User: Which surface of the target does this two-helix minibinder cover?

The target, a bacterial DUF1343 domain-containing protein: MTEATLYPGVCLVEATNVSVGRGTETPFELVGAPWIDGRKLAEALNRAGLGGVRFVPVRFTPKASVHKDVECGGINIIITDRRTFEPVMTGVEIAAQIEKLYKATFTSDKVNRLLVNQKVFDAFRMGSDAGALRQIWTSDLDGFKAIRRKYLLY

The starting binder: HRELRRMKRRAYRRMVYARRRFMRALDEKERTGVADEAEIDRLQEAYARAFSNYDRVRRILREAEQ

The predicted pose of the binder on its target:
Amino acid sequence: MTEATLYPGVCLVEATNVSVGRGTETPFELVGAPWIDGRKLAEALNRAGLGGVRFVPVRFTPKASVHKDVECGGINIIITDRRTFEPVMTGVEIAAQIEKLYKATFTSDKVNRLLVNQKVFDAFRMGSDAGALRQIWTSDLDGFKAIRRKYLLY
Amino acid sequence: HRELRRMKRRAYRRMVYARRRFMRALDEKERTGVADEAEIDRLQEAYARAFSNYDRVRRILREAEQ
């Protein structure tokens, strides 16, 4: 099911002032807001080098949650290859591109709760793309595992 | 509201047709590794337009029925 495949990544923006398409026929396949230009966002995301995914600029009107009954510009997320698709990295890239394009409007402070890493969140706020954020996660997670093994034995 | 419901059904059918053609072209590209990118771009634009139009008609009908 497409919804279950997309949610691990799309949930990153659900706590923000961006709609994830709740109340539509395809929740989690849509991301948008009234202040988003879907063409600009889709262009940025399609250039990001994400595997197994394509973004189509659309307009949609969510019928629940954020921006209920307000027409939004945004993207329709199309999985093109389930074998190469990375849900979490895709969601991180979506959040990162919205932050870069709409910093003054996007309420991204709660994204930190889902990134669970202050170094990653700081880099996100400075405009780092998902690839750069992954490198920070990988480095810091390995350090955490070493500390955990030494003291916590999980 | 009969006219709006007819418009909604027509818009839905057009959107499904446009999506099917677009998805078929994407699947063909994935299967063969070869694509007419200009054709895919045309099909994507048609799908995007039909999607957005269907959403607009759905919204208008919902508001009229409230």

Advisor: It lies across the target's strands, over hydrophobic L30, V56, V58 and I78, with charged E25, R39, R54, E71 and D81 around them. All structures and outcomes here are computed predictions, untested by experiment.

User: With that binder as the template, what do mutations L26S and I40S do?

Advisor: The candidate underperforms badly in silico, with no reliable pose. L26 in helix 1 rests against the target's R54, which I40 in helix 2 only grazes. Small, polar serines probably remove useful packing.

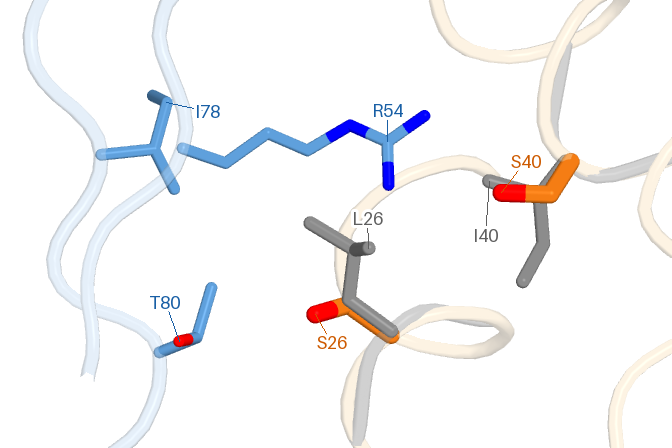
L26S and I40S near target R54, I78 and T80, with old side chains gray, new ones orange and target residues blue. The close-ups each come from a single predicted structure, whose polar contacts are dashed; the discussion ignores those that don't recur across predictions.

User: What about A48I and F51M in helix 2?

Advisor: They underperform by far in silico, and placement becomes uncertain. A48 skims target V56, P57 and V58, where isoleucine may be too bulky. Flexible methionine may not replace F51's ring against target L30 and V58.

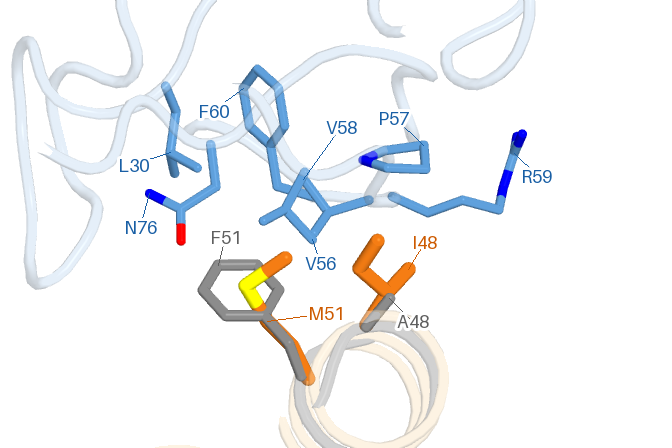
A48I and F51M near target L30, V56, P57 and V58.

User: And E30V with S52V?

Advisor: This pair underperforms heavily in silico. V30 in helix 1 removes a negative charge beside target D81, but hardly reaches it. In helix 2, V52 cannot make serine's hydrogen bond to the target's R59 backbone, a plausible cost.

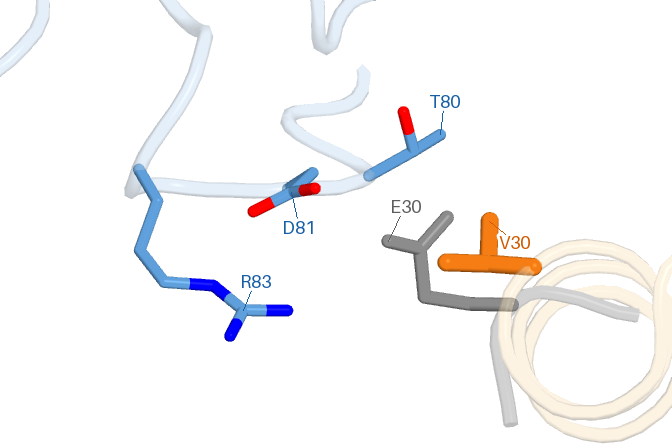
E30V near target T80, D81 and R83.

User: How do R19E and F22Y in helix 1 fare?

Advisor: In silico they underperform severely, leaving no dependable pose. R19 brushes target E29, which glutamate could repel. F22 packs against target R54 and V56, where an added hydroxyl may fit poorly.

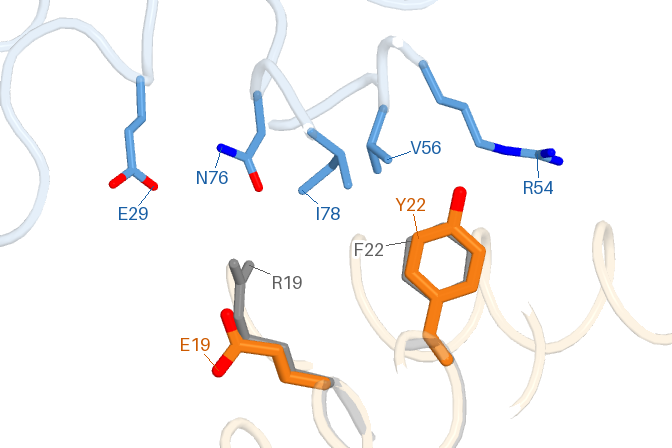
R19E and F22Y near target E29, R54 and V56.

User: What if F22W comes with Y54F?

Advisor: That candidate underperforms greatly in silico and cannot be placed confidently. Tryptophan may crowd F22's site, while phenylalanine lacks the hydroxyl with which Y54, in helix 2, bonds to target E25.

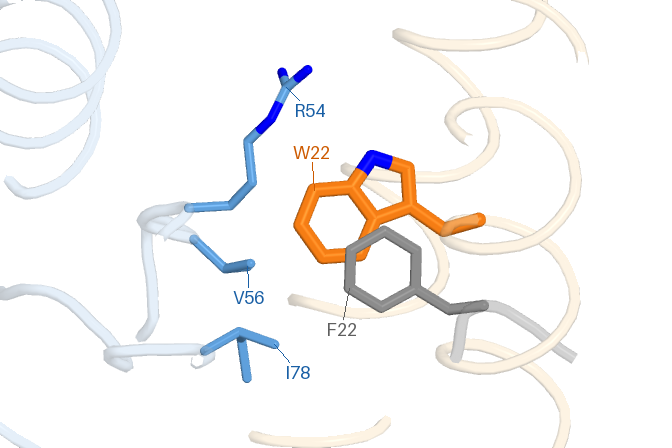
F22W near target R54, V56 and I78.

User: And F22T with Y47L?

Advisor: It underperforms by a wide margin in silico, without a trustworthy pose. Both original rings cover target V56, and Y47 in helix 2 also hydrogen-bonds to target N76. The smaller replacements probably leave that patch poorly covered.

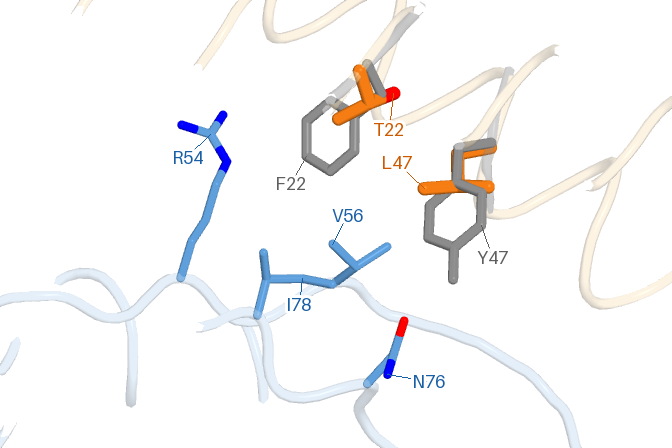
F22T and Y47L near target R54, V56 and N76.

User: What comes of L26K and R59F?

Advisor: They underperform sharply in silico, and no convincing pose emerges. Lysine would put a positive charge beside target R54. In helix 2, phenylalanine cannot keep binder R59's salt bridge to target E71 or its hydrogen bond to T61.

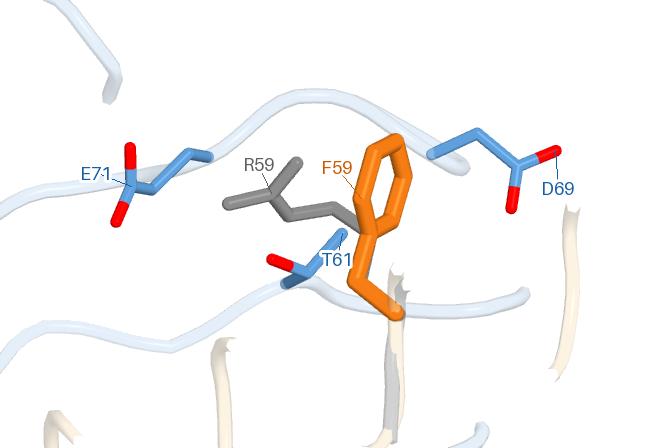
R59F near target T61, D69 and E71.

User: Suppose F22Y is paired with Q44D?

Advisor: The candidate underperforms in silico, and its pose shifts. Q44 in helix 2 originally hydrogen-bonds to target R54 and lies against V56. D44 instead forms salt bridges with the target's R39 and R59, while Y22 bonds to R39 and meets P57. These contacts apparently do not replace the original arrangement.

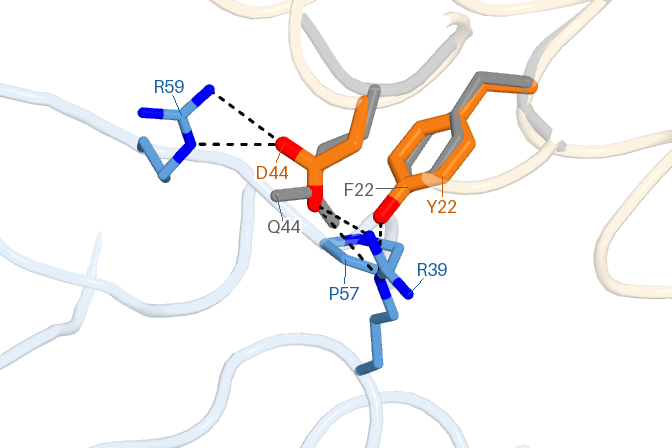
F22Y and Q44D near target R39, P57 and R59.

User: How about F51T and D55P?

Advisor: In silico this underperforms drastically, with the pose unresolved. Threonine offers target L30 and V58 less surface than F51 does. Proline may distort helix 2, and it lacks D55's hydrogen bonds to the side chain and backbone of target T61.

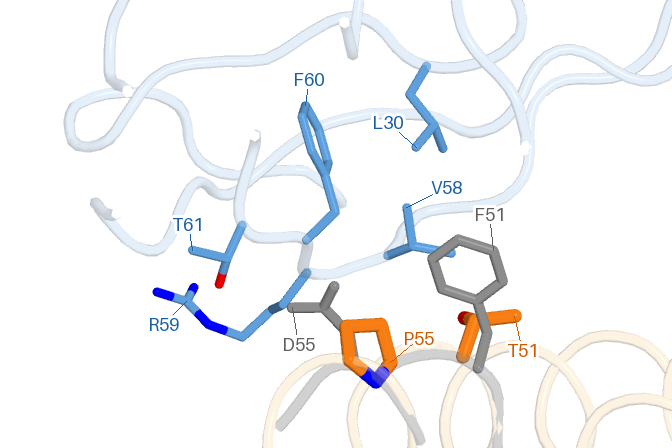
F51T and D55P near target L30, V58 and T61.

User: And F22V with E45R?

Advisor: The pair underperforms badly in silico and has no credible placement. Valine shrinks the side chain facing target R54 and V56. In helix 2, arginine would turn E45's salt bridge with target R39 into repulsion.

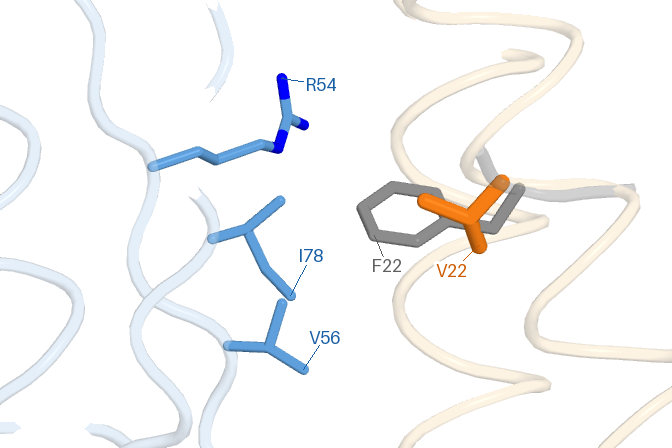
F22V near target R54, V56 and I78.

User: What do E30D and D41E do?

Advisor: They underperform in silico. The shorter D30 largely loses touch with target D81, while E41 in helix 2 keeps the salt bridge to target R54. These small differences do not clearly explain the drop.

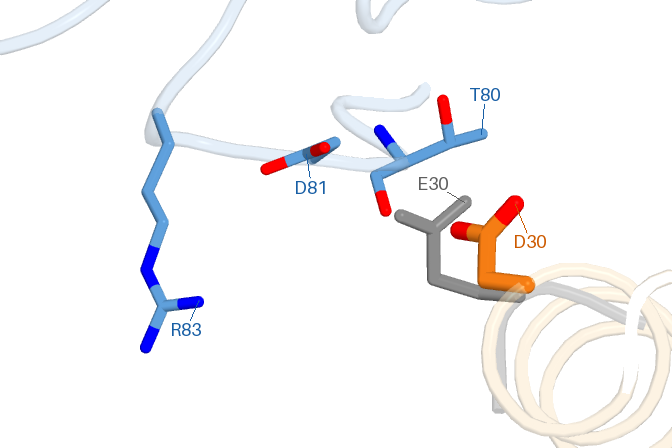
E30D near target T80, D81 and R83.

User: What about Q44K and R58A?

Advisor: This candidate underperforms markedly in silico, lacking any firm pose. Alanine in helix 2 removes a positive charge near target K63, but lysine puts one where Q44 hydrogen-bonds to target R54, which may cost more.

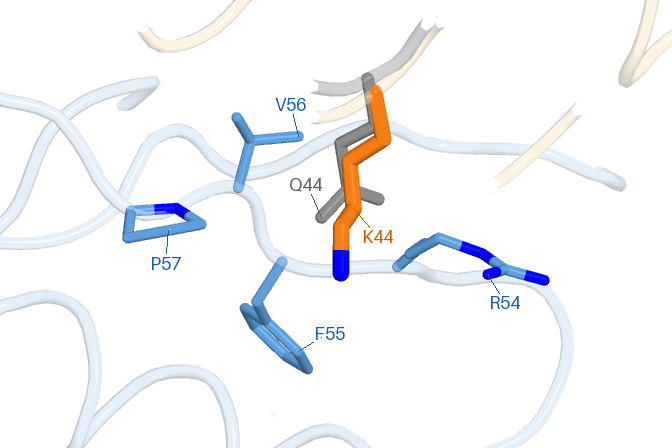
Q44K near target R54, F55 and V56.

User: And E30R with Y54H?

Advisor: It outperforms the template in silico and takes its place. R30 still lies against target D81, now with an opposite charge, which probably helps. H54 gives up tyrosine's hydrogen bond to target E25, and binder R58 gains one to the target's G23 backbone. Neither mutation can be credited alone.

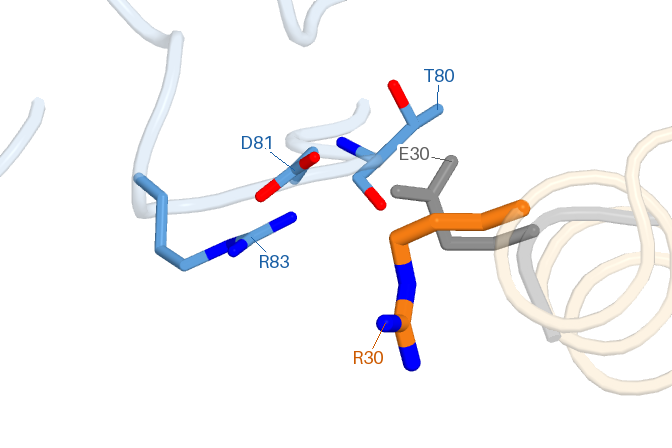
E30R near target T80, D81 and R83.

User: From that template, what do F22M and M23I do?

Advisor: They underperform in silico. M22 keeps target V56 and reaches I78 but leaves R54, while its helix 1 neighbor I23 mostly loses methionine's contact with I78. Packing on this patch probably loosens.

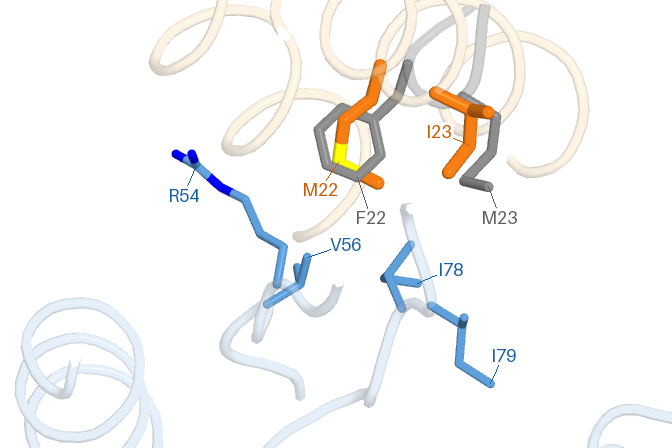
F22M and M23I near target R54, V56 and I78.

User: How do D41R and R62G compare?

Advisor: In silico they roughly match the template, which stays. Neither helix 2 position keeps a steady contact, so salt bridges to target R54 and D69 go, as does D55's hydrogen bond to the side chain of target T61. Less repulsion near target K63 and K68, and a new salt bridge from binder K8 to target E25, may compensate.

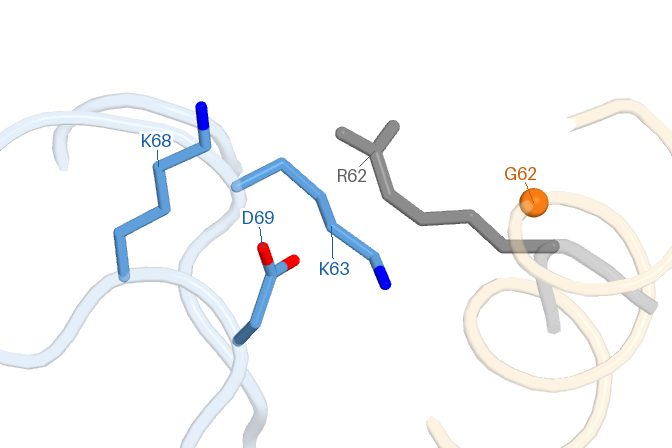
R62G near target K63, K68 and D69.

User: What about A48S and S52D?

Advisor: This candidate outperforms the template in silico, and both mutations are kept. S48's small hydroxyl adds a hydrogen bond to the target's P57 backbone. D52 preserves the bond to the target's R59 backbone and packs against V58 and R59. Together they probably seat helix 2 more closely along the strand.

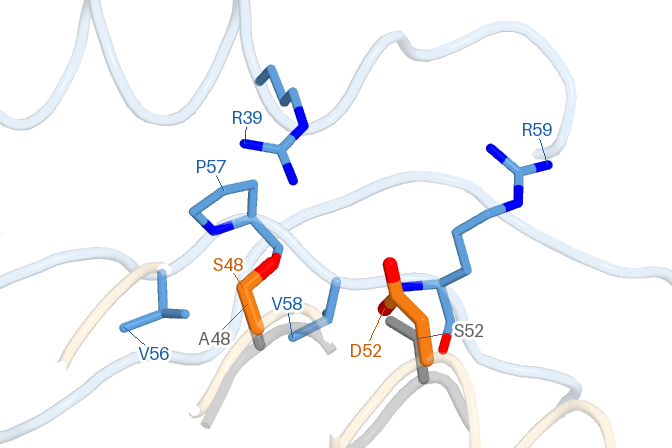
A48S and S52D near target P57, V58 and R59.

User: Which design is best overall?

Advisor: The one carrying E30R, A48S, S52D and Y54H, which far outperforms the start in silico and has a confidently predicted interface.

Its sequence: HRELRRMKRRAYRRMVYARRRFMRALDEKRRTGVADEAEIDRLQEAYSRAFDNHDRVRRILREAEQ

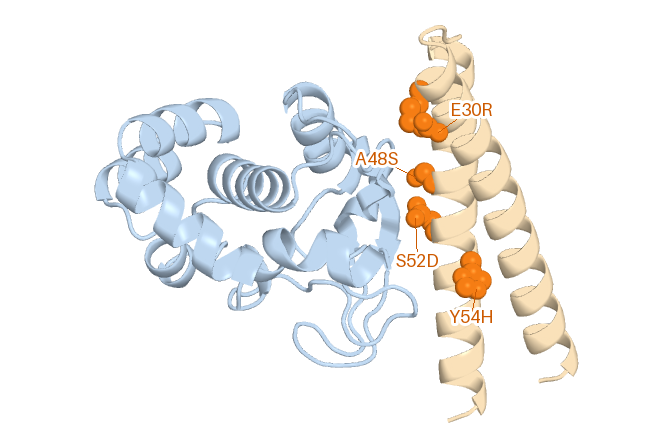
The final complex, target pale blue and binder pale orange, with mutated side chains as orange spheres.

User: So what does this target want from a binder?

Advisor: The predictions favor binder F22, M23, L26, Y47 and F51 packed over the target's L30, V56, V58, I78 and the R54 side chain. They also favor hydrogen bonds from binder S48, D52 and D55 to the target's backbone, and from Q44 to target R54. At the rim, they favor opposite charges: binder R30, E45 and R59 facing target D81, R39 and E71. The salt bridges of binder D41 and R62 look more dispensable.

Because mutations come in pairs, individual effects remain inferences. Still, the predictions argue against replacing F22, shrinking the other hydrophobic side chains, putting branched hydrophobic residues at 48 or 52 or proline at 55, and placing lysine at 26 or 44 beside the target's R54.